# Reading an antibody interface with TusA

A cysteine, the residue with which TusA proteins carry sulfur, sits in a loop at the site studied here. The target is the sulfurtransferase TusA from Alphaproteobacteria, and the binder is an antibody Fv. All structures and outcomes below are computed predictions, untested by experiment.

Target sequence: MSVTKTLDLKGLKCPLPVLKTRKALTTLQPGDRLEVLTTDPMAAIDIPHFCNEAGHHLIESSTSDTEGTFLLEKGDR

Starting design: VH: QVQLVQSGAEVKKPGASVKVSCKAFGYLYTDTLAHWVRQAPGQGLEWVGWILPIFGSTNYAQKFQGRVTMTRDTSISTAYMELSRLRSDDTAVYYCARELLDIIAMAIWGQGTMVTVSS VL: DIQMTQSPSSVSASVGDRVTIACRASESIDEDLNWYQQRPGKAPQLLIYAADNLHSGVPSRFSGSGSGTDFTLTINSLQPEDFATYYCQQSYSDPITFGGGTKLEIK

Folding the sequences together gives this model.
């Protein structure tokens, strides 16, 4: 349940949140968890899409027009 | 497994434009960066910019801002770089290169496209 | 912008030698440093990513090390096919920048 890393991407706009999320996940091991904080509403589309395509798990998300929090788990793909 | 094939060599006059294509064969993720890198004869590598094919978002090196346009057509797995108002010091081999999902590096390179600008 | 400085700019060596090439970043780039080999007339090829990860298909005589600002590429027991130009490149921040290259020549 612990979070291995928290990535503060508030203020960044598409595509930077998803690019930095992808980069952070490359440094983690399968099963590790990454928390991602955003303000760009496009992140609510981009991050789930990336997780699905790359084989990572979106455990939780909380999104609004102005904020997003995403809890991801590194897949073993 | 994945191969990048670029369009053929170009000879241009100063002031013209050139558009280089880079077609991917094999599986290639649309959410990884496609870079363009050039190399003048006898010189090192110079980053021109990247495009992210899934969104079409771009970032260009400052010296090319206003002269370069990168686009893509994901339906044919092809990226493009257009450079306008060409000068003789734009003479170089232009490479496309792709990242992979787990590799933040230019893991796959095209064969290069020689662009010669001469009066 | 992050400047990447390679040294030496060229090196002469014999088959079987051990060669070390240095790359220094103007500011910390963590481990976000990649190495490429370019043989004459060919496109570059990725050797090492994220400082010390050997790319698929690259011989084990190549290794990378370093973090922060100082990085090295080492070639153990040089082979004829290793005579090429080597470039480092930081992936830490845009604009992406390369070192000036190190040309490895046969002695």
């Amino acid at each position: 349940m612990s979070v291995t890393k928290t990535l503060d991407l508030k203020g960044l706009k598409c595509p930077l949140p998803v690019l930095k999320t992808r980069k952070a996940l490359t440094t983690l091991q399968p099963g590790d968890r990454l928390e991602v904080l955003t303000t760009d509403p496009m992140a609510a589309i981009d991050i789930p899409h990336f997780c699905n395509e790359a084989g990572h798990h979106l455990i939780e998300s909380s999104t609004s027009d102005t904020e997003g929090t995403f809890l991801l788990e590194k897949g073993d793909r | 497994q994945v191969q990048l094939v670029q369009s053929g060599a170009e000879v241009k006059k100063p002031g013209a434009s050139v558009k280089v294509s880079c077609k991917a064969f094999g599986y290639l993720y649309t959410d990884t960066l496609a870079h363009w890198v050039r190399q003048a004869p006898g010189q090192g590598l110079e980053w021109v910019g990247w495009i992210l094919p899934i969104f079409g978002s771009t970032n260009y090196a400052q010296k090319f801002q206003g002269r370069v346009t990168m686009t893509r057509d994901t339906s044919i797995s092809t990226a493009y770089m257009e450079l306008s108002r060409l000068r003789s010091d734009d003479t170089a081999v232009y490479y496309c290169a792709r990242e992979l999902l787990d590799i933040i590096a230019m893991a796959i390179w095209g064969q290069g496209t020689m662009v010669t600008v001469s009066s | 912008d992050i400047q990447m400085t390679q040294s030496p700019s060229s090196v002469s060596a014999s088959v079987g030698d051990r060669v070390t090439i240095a790359c220094r970043a103007s500011e910390s780039i963590d481990e976000d440093l990649n190495w490429y080999q370019q043989r004459p007339g060919k496109a570059p090829q990725l050797l090492i990513y994220a400082a010390d990860n050997l790319h698929s298909g690259v011989p084990s005589r190549f290794s990378g090390s370093g973090s922060g600002t100082d990085f090295t590429l080492t070639i153990n027991s040089l082979q004829p096919e290793d005579f090429a130009t080597y470039y480092c490149q930081q992936s830490y921040s845009d604009p992406i920048t390369f070192g000036g290259g190190t040309k490895l020549e046969i002695k």

Numbering is sequential along each chain. Binder residues are marked heavy or light, and unmarked residues are the target's. Each trial mutates the reference, the best design so far, and is compared with it.

## 1. Heavy T32F

Heavy T32, in CDR-H1, grazes R22. Does the heavy T32F variant bind less or more avidly than the reference?

Prediction: Less avidly. No reliable binding pose emerges, perhaps because a phenyl ring is too bulky here.

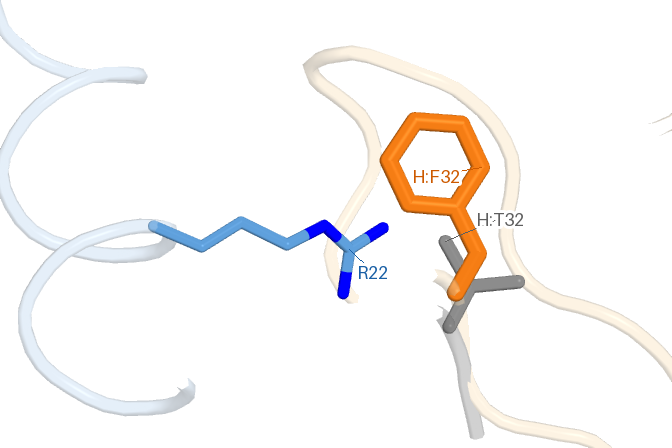
Heavy T32F beside R22, with the old side chain gray, the new one orange and the target's residues blue. In every panel, a dashed line is a polar contact in that particular model; some don't hold up in repeat predictions, and the text doesn't count them.

## 2. Heavy I54V

Heavy I54, in CDR-H2, rests against H49. Would swapping the reference for heavy I54V improve binding?

Prediction: No, it's a lateral change, and isoleucine stays. The shorter valine hardly reaches H49, suggesting that this contact contributes little.

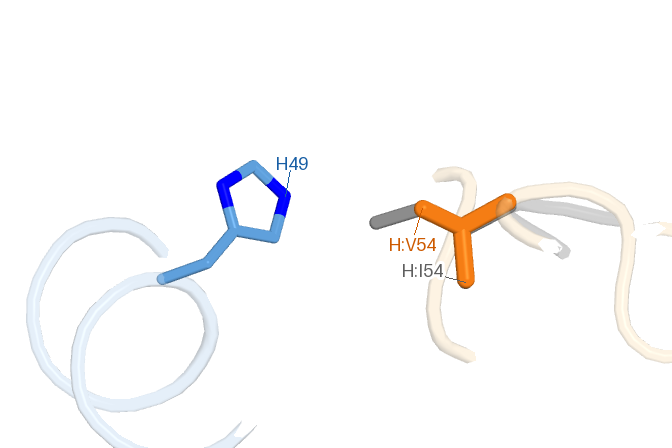
Heavy I54V beside H49.

## 3. Heavy F55L

Heavy F55, in CDR-H2, lies against C14 and D46. Does heavy F55L improve binding, or is it a liability?

Prediction: Neither, so the reference stands. Leucine meets P15 and D46. Elsewhere, heavy Y29 gains contact with R77 and heavy D31 with F50, while heavy L101 leaves A54. These shifts may cancel out.

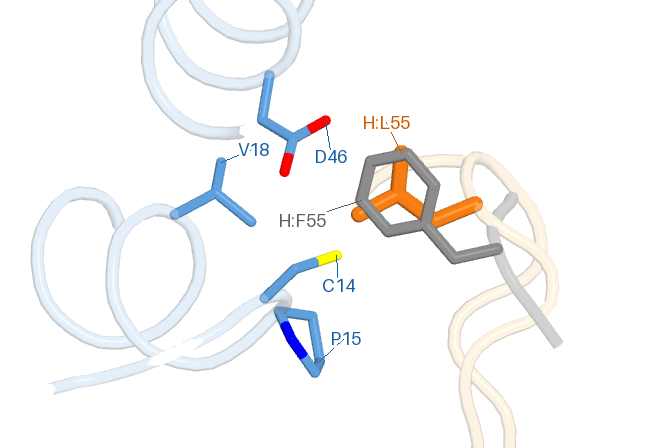
Heavy F55L with C14, P15, V18 and D46.

## 4. Heavy Y29S

Heavy Y29, in CDR-H1, only brushes E53 and R77. Is heavy Y29S likely to reinforce the interaction?

Prediction: Yes, and this variant becomes the reference. Serine makes scant contact with E53, but heavy L101 now settles against that glutamate. Removing an underused ring may let the loops sit closer.

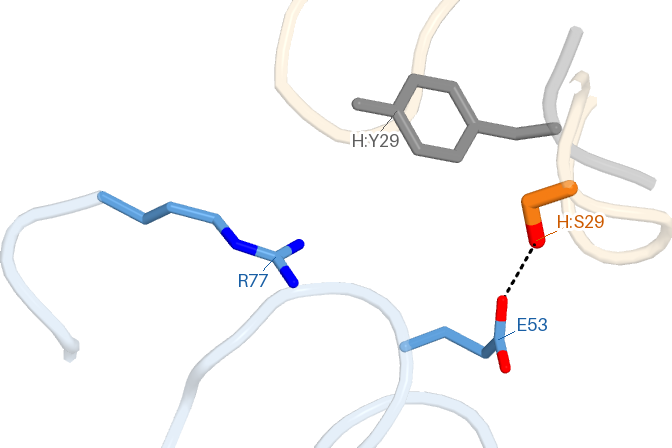
Heavy Y29S with E53 and R77.

## 5. Heavy F55H

Heavy F55 now contacts C14, P15 and D46. Does the heavy F55H variant bind less or more avidly?

Prediction: More avidly, and the mutation is kept. Histidine stays against C14 and D46 and hydrogen-bonds to the latter, while light D32 gains packing against K23. A compact, polar ring probably suits the carboxylate of D46.

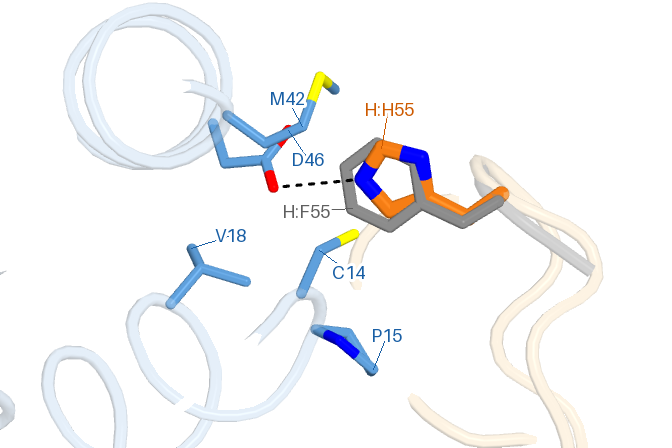
Heavy F55H with C14, P15, M42 and D46.

## 6. Heavy D31N

Heavy D31, in CDR-H1, hydrogen-bonds to H49 but lies near the like-charged E53. Would heavy D31N be an improvement on the reference?

Prediction: No, a setback. Asparagine merely skims V18, R22, H49, F50 and E53, and heavy I54 loses its packing against H49. Giving up the hydrogen bond may outweigh any relief from repulsion.

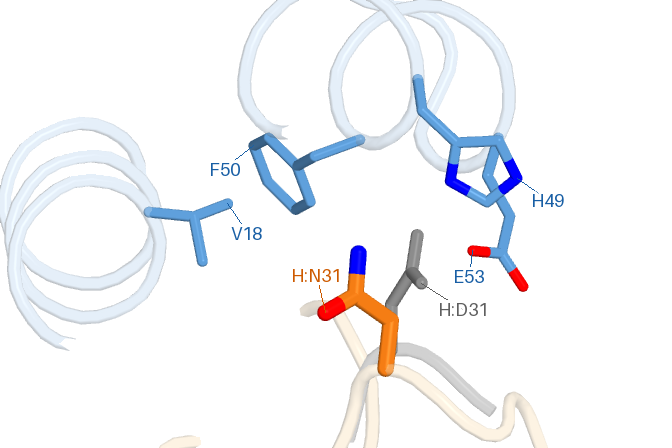
Heavy D31N with V18, H49, F50 and E53.

## 7. Heavy S29R

In the current reference, heavy S29 hydrogen-bonds to E53. Does heavy S29R improve binding, or is it a liability?

Prediction: It's a serious liability, leaving no dependable pose. Arginine complements the charge of E53 but may be too long for this spot.

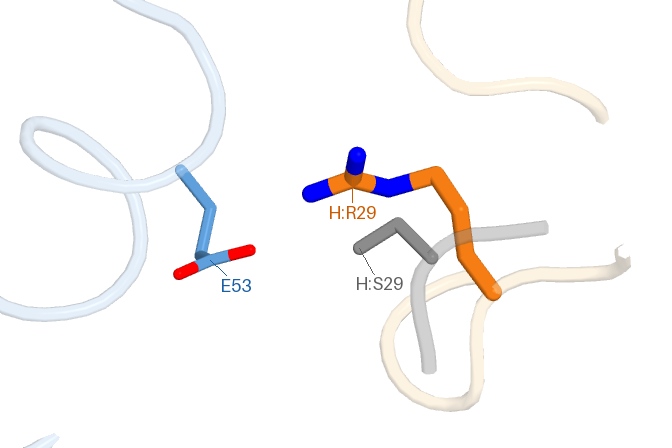
Heavy S29R beside E53.

## 8. Heavy I104Q

Heavy I104, in CDR-H3, lies across R22, K23 and T26. Is heavy I104Q likely to reinforce the interaction?

Prediction: No, it is likely to undermine it badly, and the binder's placement becomes uncertain. Arginine and lysine have hydrocarbon stems, which isoleucine probably covers better than polar glutamine can.

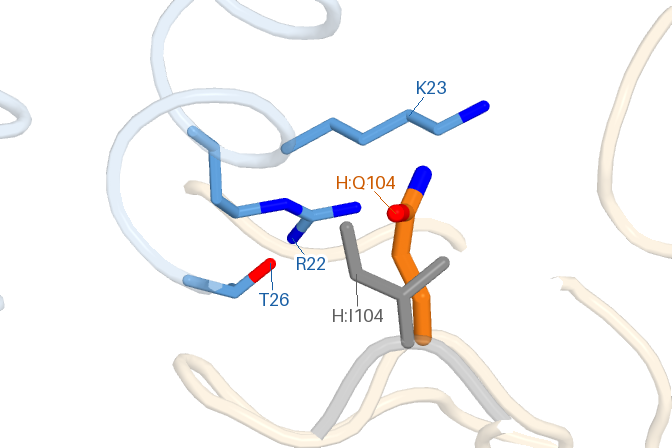
Heavy I104Q with R22, K23 and T26.

## 9. Heavy S29H and heavy H55N

Heavy S29 hydrogen-bonds to E53, while heavy H55 touches C14 and hydrogen-bonds to D46. With heavy S29H and heavy H55N together, does the antibody bind less or more avidly?

Prediction: Far less avidly, with no trustworthy pose. Histidine may crowd E53, or asparagine may fall short of D46; the trial cannot separate the two.

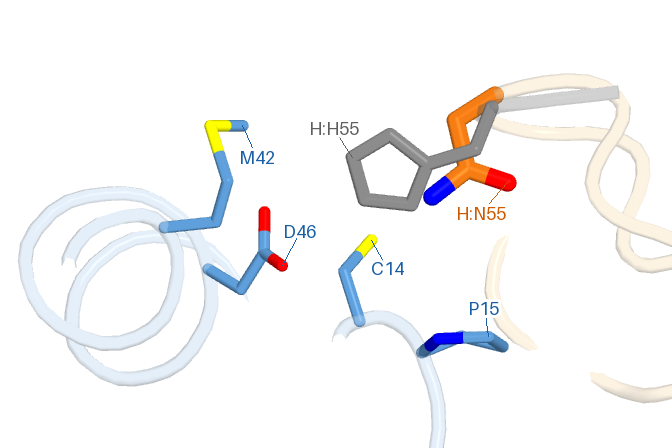
Heavy H55N with C14, P15, M42 and D46.

## 10. Heavy S29T and light D32R

Heavy S29 hydrogen-bonds to E53, and light D32, in CDR-L1, forms a salt bridge with K23. Would combining heavy S29T with light D32R improve on the reference?

Prediction: No, a major setback. The complex cannot be modelled with confidence. A positive charge facing K23 is the likelier culprit, though threonine may contribute.

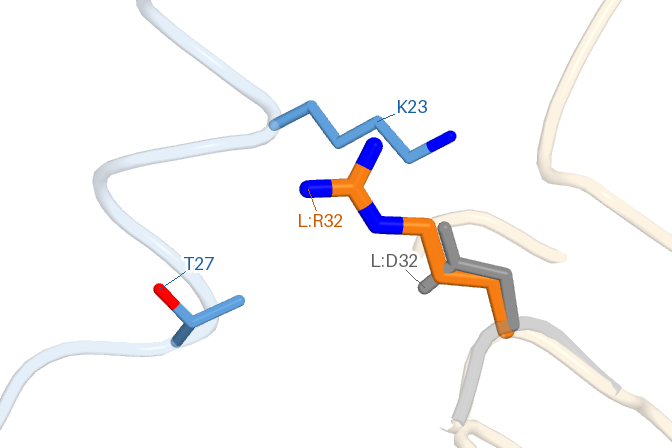
Light D32R with K23 and T27, the variant overlaid on the reference's pose.

## 11. Heavy H55Y

Heavy H55 sits against C14 and D46, hydrogen-bonding to the aspartate. Does heavy H55Y improve binding, or is it a liability?

Prediction: It's a severe liability. Tyrosine keeps those interactions and adds P15, so the contacts do not explain the drop. A hydrogen bond to D46 is evidently not enough.

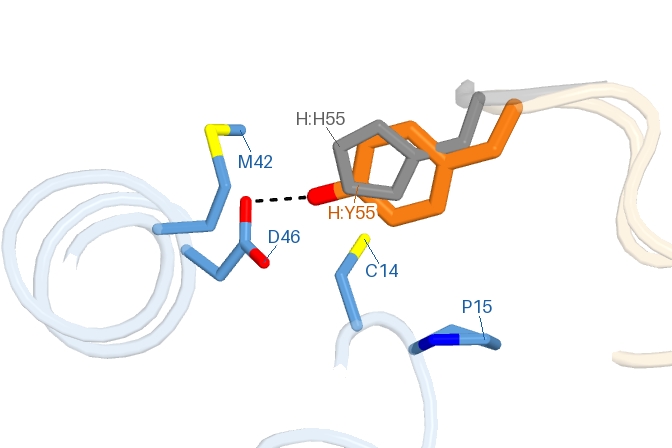
Heavy H55Y with C14, P15, M42 and D46.

## 12. Heavy I54Y and heavy S57G

In CDR-H2, heavy I54 leans on H49 and heavy S57 on P15. Are heavy I54Y and heavy S57G together likely to reinforce the interaction?

Prediction: No, they likely undermine it. Tyrosine still meets H49 and heavy D31 gains F50, but glycine scarcely reaches P15. Lost packing, a looser loop or tyrosine's bulk could each be responsible.

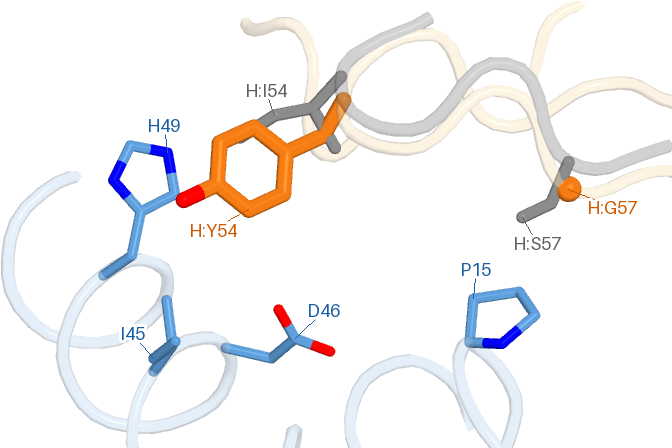
Heavy I54Y and heavy S57G with P15, I45, D46 and H49.

## 13. Heavy D102W

Heavy D102, in CDR-H3, makes glancing contact with T26 and R77. Does the heavy D102W variant bind less or more avidly?

Prediction: Less avidly. Tryptophan hydrogen-bonds to the backbone of A54 and lies against A54, H56, K74 and R77. These added contacts leave the decline unexplained.

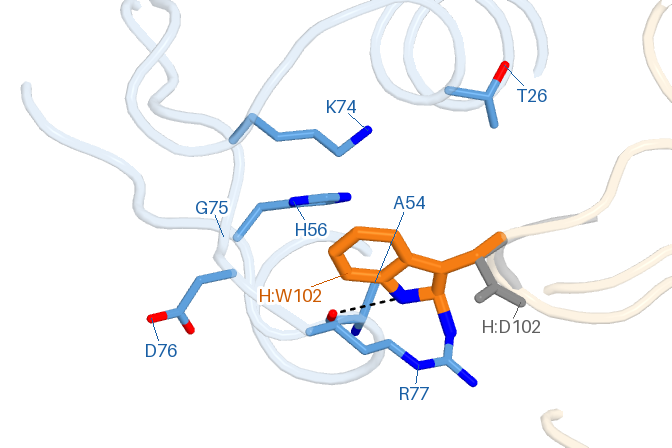
Heavy D102W with T26, A54, H56, K74 and R77.

## 14. Heavy E99Q

Heavy E99, in CDR-H3, presses against R22 in a salt bridge. Would swapping the reference for heavy E99Q improve binding?

Prediction: No, a large setback, and no convincing pose remains. Glutamine has nearly the same shape but is neutral, which suggests that the charge is what counts.

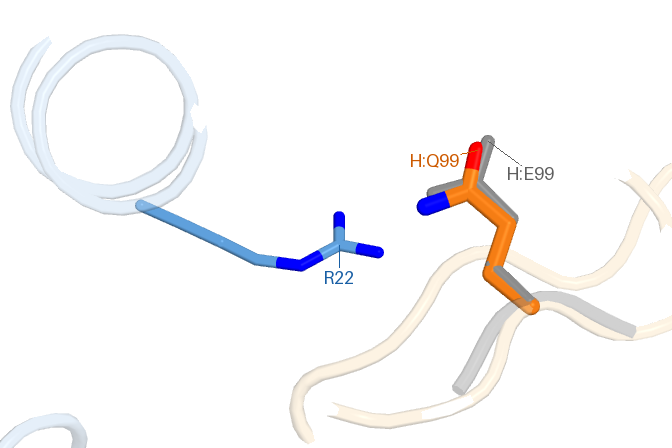
Heavy E99Q beside R22, the variant overlaid on the reference's pose.

## 15. Heavy D31Y and heavy S57T

Heavy D31 hydrogen-bonds to H49 near the acidic E53, and heavy S57 touches P15. Do heavy D31Y and heavy S57T together improve binding, or are they a liability?

Prediction: They improve binding, and both are kept. Tyrosine nestles against V18, D46, H49 and F50 and hydrogen-bonds to D46, while threonine retains P15. Heavy H55 gains M42, and heavy I54 loses H49. Filling this patch while removing a repulsive charge plausibly helps, but neither mutation is tested alone.

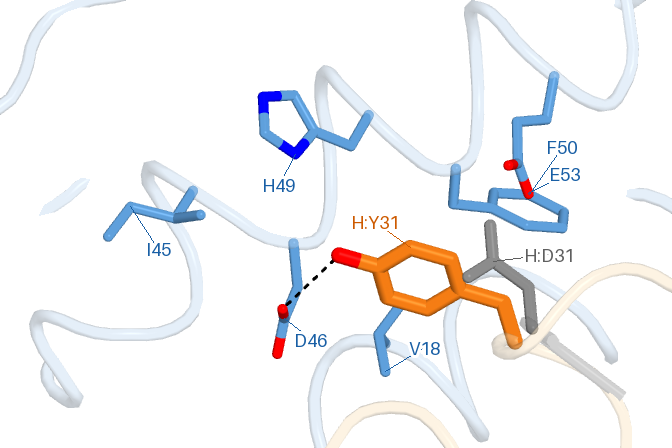
Heavy D31Y with V18, D46, H49, F50 and E53.

## What this target wants

The best design carries heavy Y29S, heavy D31Y, heavy F55H and heavy S57T. It is predicted to bind far better than the start, with a confidently modelled interface.

Final design: VH: QVQLVQSGAEVKKPGASVKVSCKAFGYLSTYTLAHWVRQAPGQGLEWVGWILPIHGTTNYAQKFQGRVTMTRDTSISTAYMELSRLRSDDTAVYYCARELLDIIAMAIWGQGTMVTVSS VL: DIQMTQSPSSVSASVGDRVTIACRASESIDEDLNWYQQRPGKAPQLLIYAADNLHSGVPSRFSGSGSGTDFTLTINSLQPEDFATYYCQQSYSDPITFGGGTKLEIK

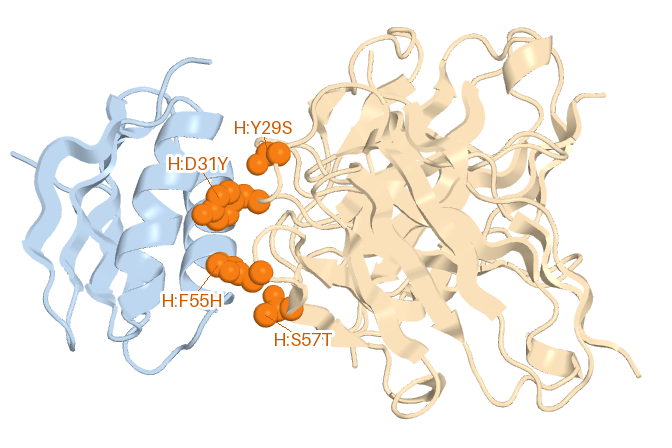
The final complex, with the target pale blue, the binder pale orange and the side chains that differ from the start as orange spheres.

The predictions favor acidic partners for the target's basic helix: heavy E99 for R22 and, on less direct evidence, light D32 for K23. The backbones of heavy L100, heavy L101 and heavy I103 also hydrogen-bond to R22, and those of light S91 and light Y92 to K23. Nonpolar heavy I104 covers R22 and T26.

Around P15 and L19, the modelled packing comes from heavy L33, heavy W50 and heavy L52, all hydrophobic and never varied, joined by heavy T57. At C14 and D46, histidine is the preferred residue among those tried at heavy position 55. The predictions also favor a small serine at heavy position 29, beside E53, and tyrosine at heavy position 31, at least in combination with heavy T57.

They disfavor removing the salt-bridging charges, making heavy position 104 polar, and placing bulky residues at heavy positions 29, 32 and 102. Tyrosine at heavy position 55 is also best avoided, since more contacts do not by themselves mean stronger predicted binding.